# Shaping a nanobody interface against a DUF3618 protein

The starting design is a 118-residue nanobody that rests against helices and neighbouring loops of a DUF3618 domain-containing protein from Actinomycetes.

Target sequence: MRSLGQGPVTGGEEDPRVTELRTAVSRLRRELAALRADFPDRATAEEELAALAAMTCEGVPEIPRLRGSLLVLAGAIGSMSALSGALRAVRAAVDLFGAPARRGQESRPRPDHSSDANSPRS

Starting nanobody: ELQLVESGGGLVQAGGSLTVSCAASGFTSSGGTAHWSRQAPGKERELVATINTEGYAVYADTVKGRFTISRDNAKNTLYLQMNSLKPEDTAMYYCARLGFMWYSSSYWGQGTQVTVSG

Predicted complex (target, then binder):
Amino acid sequence: MRSLGQGPVTGGEEDPRVTELRTAVSRLRRELAALRADFPDRATAEEELAALAAMTCEGVPEIPRLRGSLLVLAGAIGSMSALSGALRAVRAAVDLFGAPARRGQESRPRPDHSSDANSPRS
Amino acid sequence: ELQLVESGGGLVQAGGSLTVSCAASGFTSSGGTAHWSRQAPGKERELVATINTEGYAVYADTVKGRFTISRDNAKNTLYLQMNSLKPEDTAMYYCARLGFMWYSSSYWGQGTQVTVSG
């Protein structure tokens, strides 16, 4: 069986934003599973994370769907401090997809990690 | 099967207010996170507000400060209070329990039309 590092490559090099999103989603799924506590919104969070994971395997996701999924997660688990770091990683990864909406100066998004991806100014 | 009935839509002037509601036949009181979405003709679906079981609400930036989501678990009813309405808010509004269904049109109800003139 091939290693995990080769499984998600399809049709060439994967977009680094998709890789970052998959990594962040996988982390949050693991931390949610490890939490073990039952709470009413667990199923909502689990279902939405599964949908996000599927999007990272199915090509370029639609931006409104990604932003909607983030809103769902923030609503379901945003008040849980134990998951806040992992949720912030997912938020940061989703924001990478929206970077060029500012003005088209960067008409093609690239992994410029200096200003666009790491500026969580809220 | 989950049956969702949205109501309260209508025609309203820009700057006005409107409350839409959603009664869910078959909702259990343990309902989980719920939401309102909207879709204007020719546009993609947009999730506008969520509310979790404990009442924690989150809003899309396009409506933050103007819309308020709430729920009455005793009546199995979800509400969206819309203030300072703009023509851009014109859309069919839908409610649902969150998760898989919020992006699948085959599970949404008929919706309620909100039209903002001006």

Numbering is sequential along each chain and follows no antibody scheme. All structures and outcomes here come from computation, not experiment.

Binder residues L47, T50 and V58 gather around target L71, while binder T33 and T53 hydrogen-bond to target D41. In CDR2, N52 hydrogen-bonds to the backbone of target G75, and Y56 lies against the same glycine. CDR3 reaches the helices through W102 and Y103. This design is the current lead until a variant outperforms it.

## Y103→L

Binder Y103 rests against target R65. The binder bearing Y103→L is predicted to perform like the current lead, so the mutation is not kept. Leucine finds no steady partner, and binder W102 loses touch with target E48 and V72. The tyrosine seems dispensable in this setting.

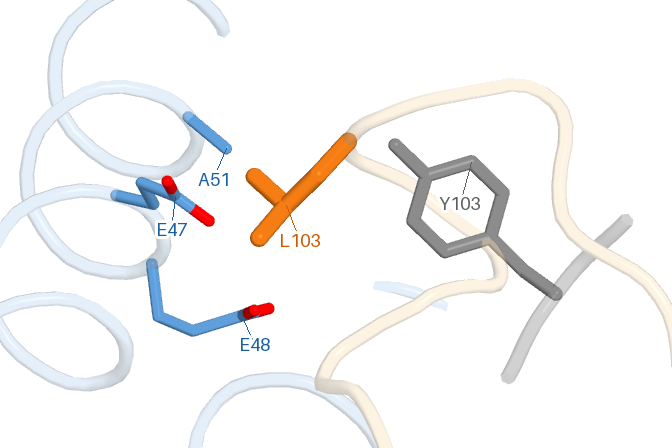
Y103→L near target E47, E48 and A51, with the old side chain gray, the new one orange and target residues blue. Only one of the repeated predictions is pictured each time, with dashes for its possible hydrogen bonds; a bond that most other predictions lack is treated as absent in the text.

## Y56→R and W102→S

Binder Y56 touches target G75, while W102 hydrogen-bonds to target E48 and covers R65, G68, S69 and V72. After both mutations, predicted binding improves, and this variant becomes the current lead.

R56 now meets target G78, and S102 sits against E47 and E48. Binder Y103 takes over target G68 and V72, and its backbone hydrogen-bonds to E48. Removing the tryptophan may make room for the tyrosine, although this comparison cannot divide the credit between the mutations.

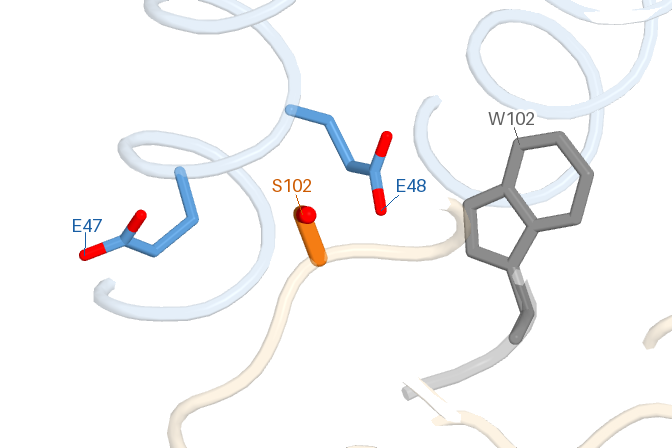
W102→S beside target E47 and E48.

## R56→Y

Consider R56→Y, which restores tyrosine where arginine meets target loop residue G78. Predicted affinity is lowered, and R56 stays. Tyrosine touches target G75, G78 and S79, and binder V58 regains G75, so contact alone does not explain the decline. A flexible polar chain may suit this loop better than a ring.

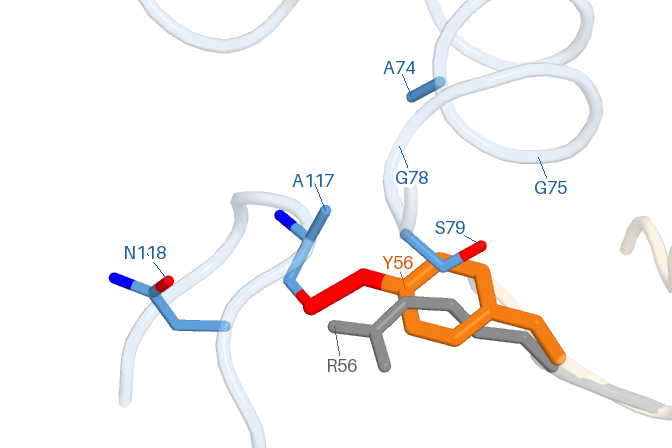
R56→Y with target A74, G75, G78 and S79.

## S102→G

Binder S102 lies against target E47 and E48. The model indicates that S102→G strengthens the interface, and the mutation is carried forward. Glycine only grazes these glutamates, while binder N52 gains a hydrogen bond to target D41 and binder E54 approaches that like charge. Losing the side chain plausibly lets CDR3 settle more comfortably.

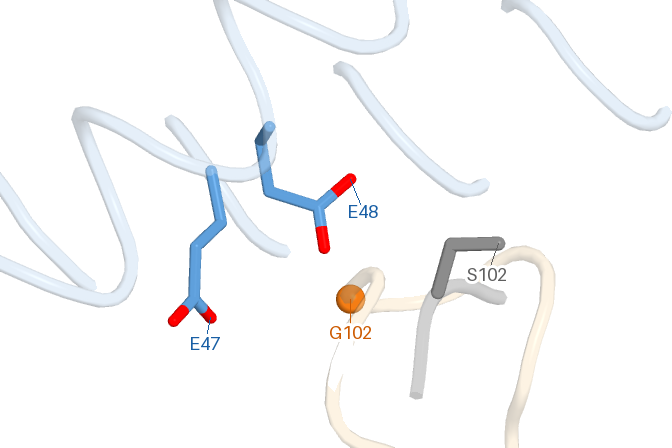
S102→G beside target E47 and E48.

## R56→S

In the current lead, R56 lies along target G75 and G78. R56→S probably leaves the nanobody binding less tightly, according to the model, and is set aside. Serine makes no lasting contact, and the hydrogen bond from binder N52 to target D41 disappears. The side chain appears too short to reach the loop.

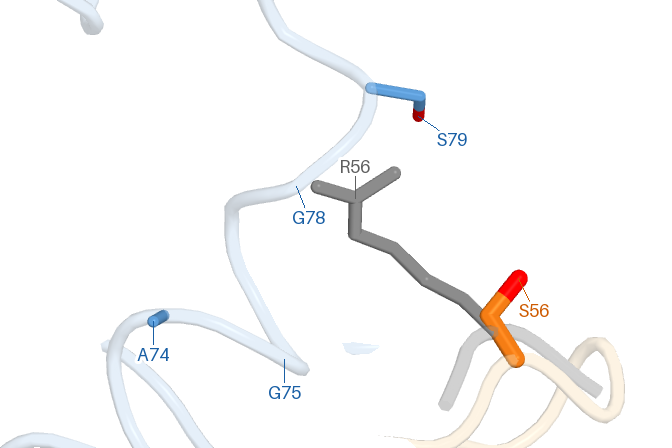
R56→S with target A74, G75, G78 and S79.

## T50→R

T50 in CDR2 sits against target L71 and V72. The binder bearing T50→R is predicted to underperform the current lead by a wide margin, so threonine stays. No reliable bound arrangement emerges. A long, charged side chain probably cannot fit against this hydrophobic patch.

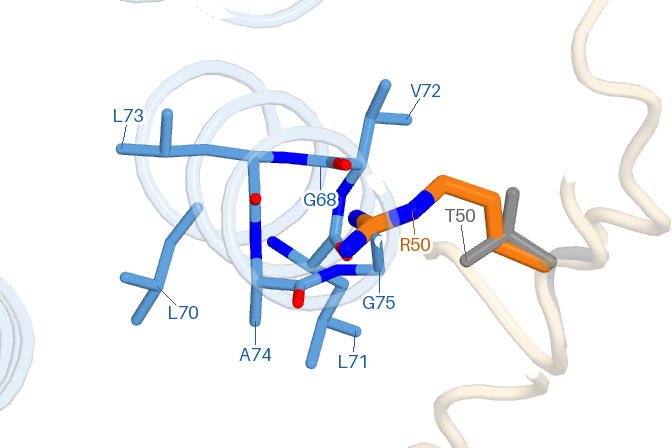
T50→R laid onto the earlier pose, near target G68, L71, V72 and G75.

## G99→Y

G99 in CDR3 only brushes target E47. After G99→Y, modelled binding deteriorates, and glycine is retained. The ring gains no steady contact, and binder L98 comes away from target V72. Added bulk or reduced backbone freedom may disturb the neighbouring leucine.

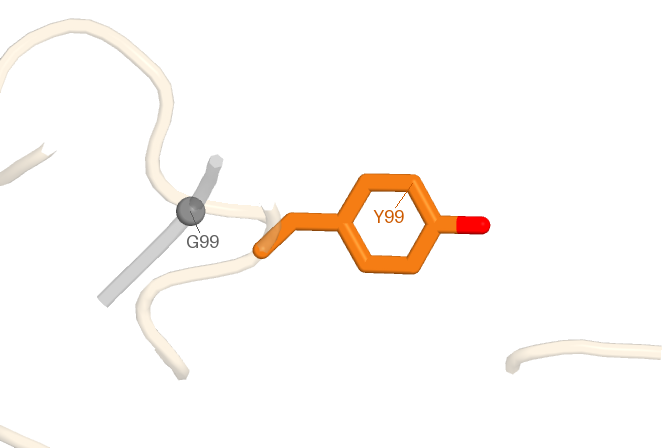
G99→Y, with no target residue close enough to draw.

## F100→P

Consider F100→P, at a CDR3 position in marginal contact with target E47. Predicted affinity is raised, and the variant becomes the current lead. Proline touches E47 just as lightly, so the contacts offer no explanation. It may stiffen the loop in a useful shape.

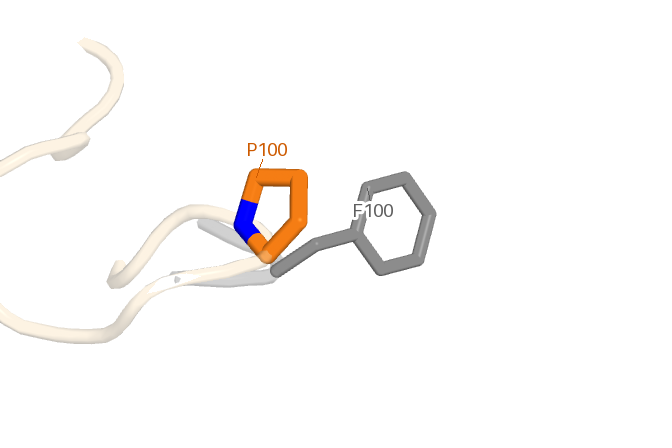
F100→P, with no target residue within drawing range.

## M101→D

M101 in CDR3 grazes target A51. In the model, M101→D greatly weakens the interface, so methionine remains. Aspartate has no stable partner, binder Y103 loses target S69 and V72, and binder E44 loses P64. Repulsion from target E47 and E48 may displace the loop.

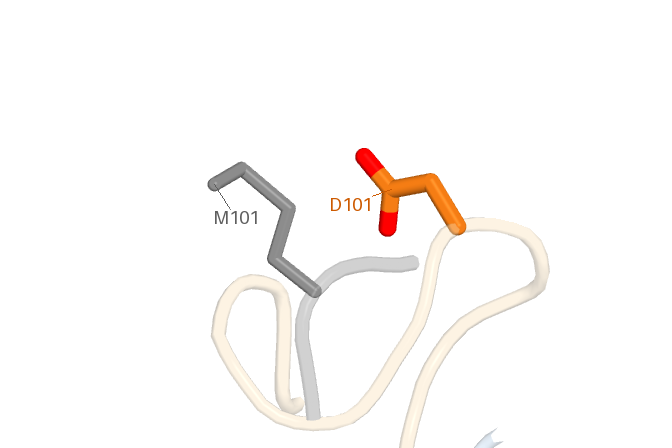
M101→D, with no target residue near enough to show.

## R56→T and G102→K

Binder R56 contacts target G78, and G102 skims E47 and E48. Together, these mutations are expected to leave the nanobody binding far less tightly, and neither is kept. Both new residues lack steady contacts, and binder Y103 loses its backbone hydrogen bond to target E48. Lysine thus finds no salt bridge despite the acidic surface, though either mutation could cause the decline.

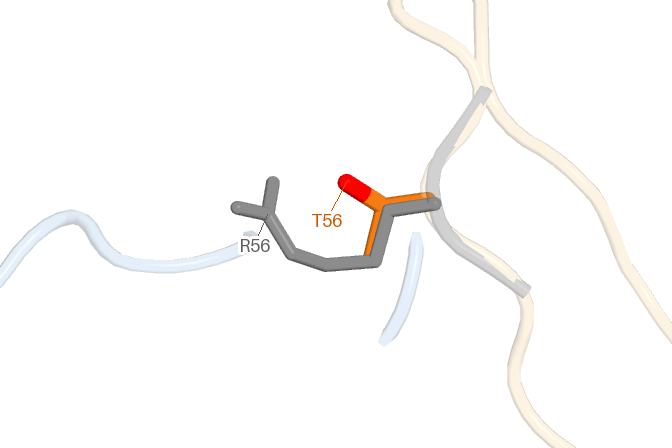
R56→T, with no target residue close enough to draw.

## S104→R

S104 in CDR3 lightly touches target M55 and S69. The binder bearing S104→R performs like the current lead in the prediction, and serine stays. Arginine merely brushes target A51, suggesting that this position is peripheral.

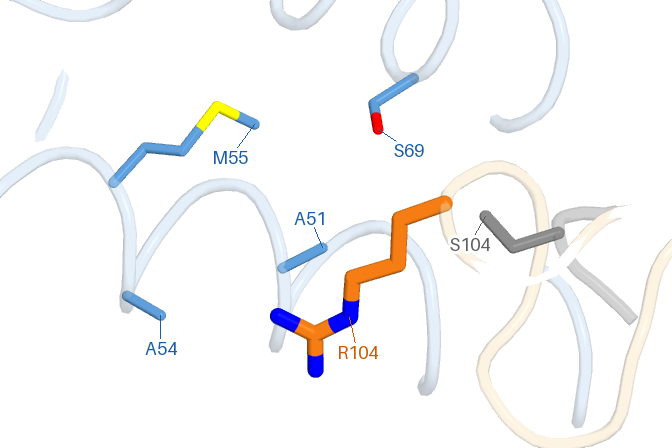
S104→R with target A51, A54, M55 and S69.

## T53→Y and V58→F

In CDR2, T53 hydrogen-bonds to target D41 through backbone and side chain, while V58 rests on target L71 and A74. After both mutations, predicted binding deteriorates sharply, and the current lead stands.

Y53 meets target P40 but gives up the bonds to D41, and binder T33 loses its own. F58 contacts target A74 and G75 but leaves L71. Either ring may be too large for its site, and their effects cannot be separated.

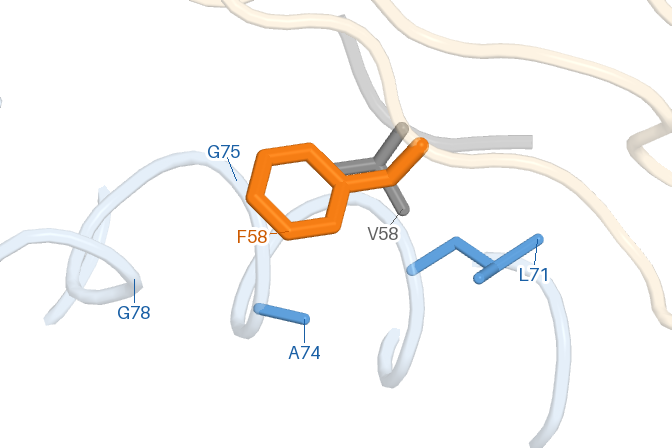
V58→F with target L71, A74, G75 and G78.

## Y59→L and L98→Y

Consider mutating Y59 in CDR2, which grazes target L71, along with L98 in CDR3, which rests on V72. Computed affinity is greatly lowered, and both mutations are dropped.

L59 still grazes L71. Y98 keeps V72 and hydrogen-bonds to target T44 and E48, and further contacts appear elsewhere. These gains leave the result unexplained. Strain from the larger residue is possible, as is a lost structural role for Y59.

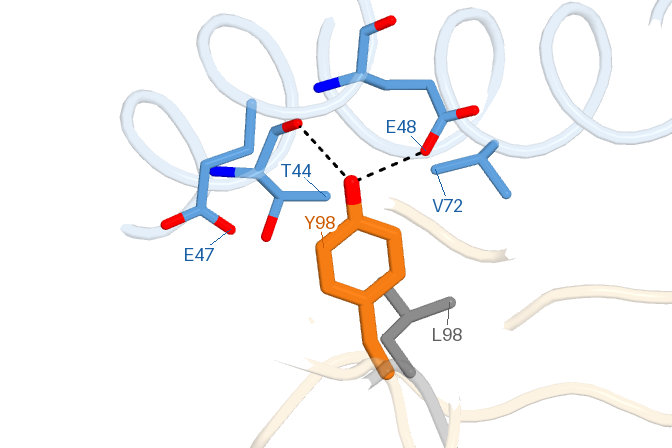
L98→Y with target T44, E47, E48 and V72.

## R56→Q

Binder R56 lies against target G78. The model suggests that R56→Q leaves the interface about as strong, and arginine is retained. Glutamine only skims G78, and binder N52 sits less closely against target D41. Since tyrosine and serine both fare worse than arginine, length and flexibility seem more important here than positive charge.

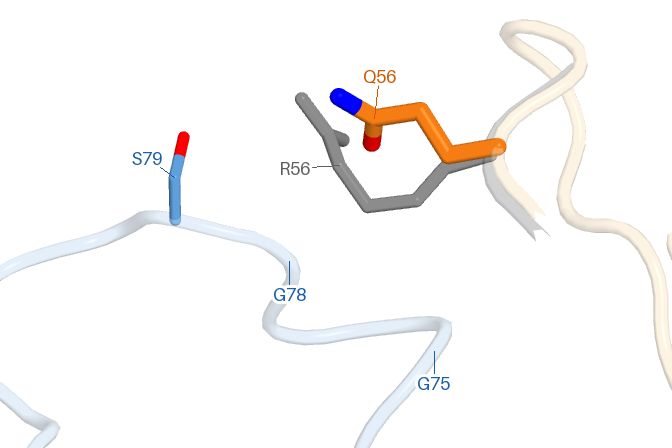
R56→Q with target G75, G78 and S79.

## E54→G and G102→Y

Binder E54 rests on target P40 near the like-charged D41, while G102 brushes E47 and E48. This pair of mutations probably leaves binding far weaker, as modelled, and is not adopted.

The pose shifts. G54 has no steady contact, Y102 lands on target R65 and G68, and binder Y103 loses G68 and its bond to E48. The new ring may compete with Y103, although E54→G could also contribute.

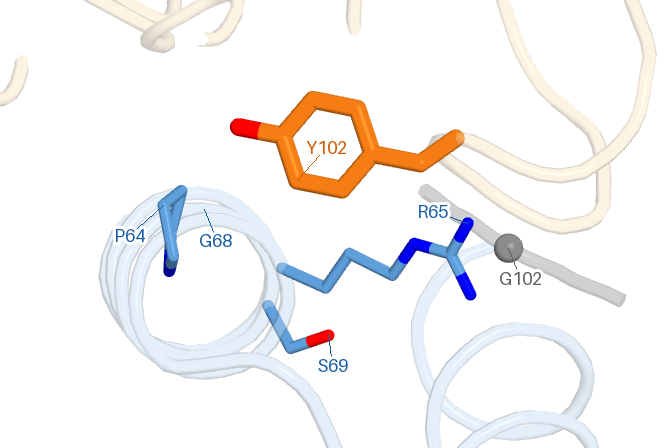
G102→Y with target P64, R65, G68 and S69.

## Y103→T

Binder Y103 now covers target G68, S69 and V72, with its backbone bonded to E48. The binder bearing Y103→T is predicted to fall far below the current lead, so tyrosine stays. Threonine holds none of these contacts.

Leucine is tolerated here in the starting design, where W102 covers this surface. Although the replacements differ, the contrast suggests that Y103 becomes important once it inherits that role.

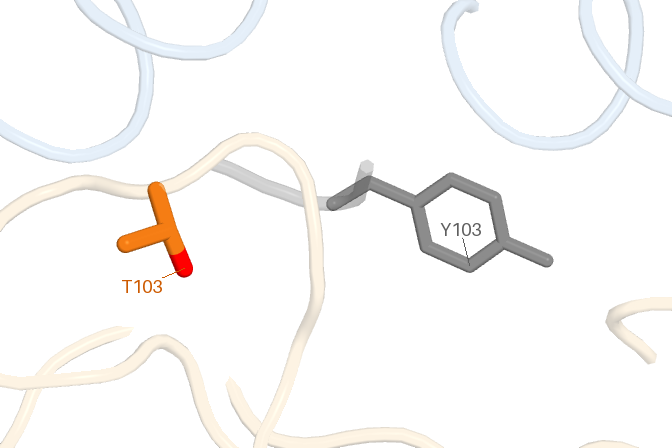
Y103→T, with no target residue near enough to show.

## T53→S

Binder T53 hydrogen-bonds to target D41 through its backbone and hydroxyl. After T53→S, predicted binding remains comparable, and threonine is kept. Serine preserves the same bonds, so the methyl group appears to add little.

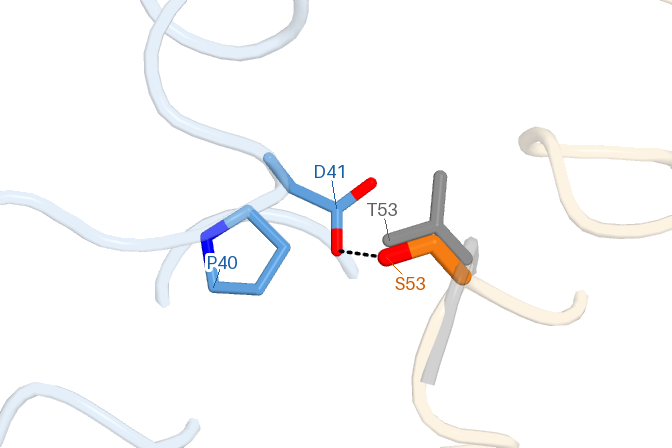
T53→S beside target P40 and D41.

## The resulting design

The best design overall carries Y56→R, F100→P and W102→G, the last by way of serine. Its predicted binding is far better than that of the starting design, and its interface is modelled with confidence.

Final nanobody: ELQLVESGGGLVQAGGSLTVSCAASGFTSSGGTAHWSRQAPGKERELVATINTEGRAVYADTVKGRFTISRDNAKNTLYLQMNSLKPEDTAMYYCARLGPMGYSSSYWGQGTQVTVSG

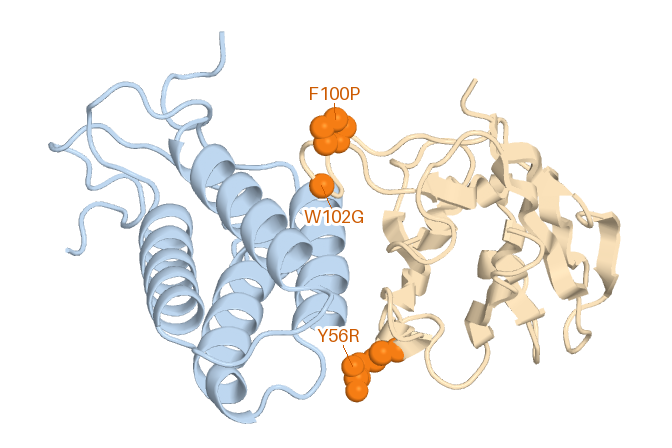
The whole final complex, with the target pale blue, the binder pale orange and side chains that differ from the start as orange spheres.

## What this target wants from a binder

The predictions favor compact, uncharged side chains against target L71, V72 and A74, supplied by binder L47, T50, V58 and L98. Beside them, the ring of Y103 covers target G68, S69 and V72 while its backbone bonds to E48. Target D41 is held by the small polar binder residues T33, N52 and T53, with serine serving about as well at 53.

They also favor a long, flexible polar residue at binder position 56, glycine at 99 and 102, and proline at 100. The clearest things to avoid are arginine at 50, aspartate at 101 and threonine at 103. New aromatic rings fare poorly at 56 and 99, and are suspect at 53, 58, 98 and 102, where the evidence comes from paired mutations. Extra contacts alone do not ensure better predicted binding.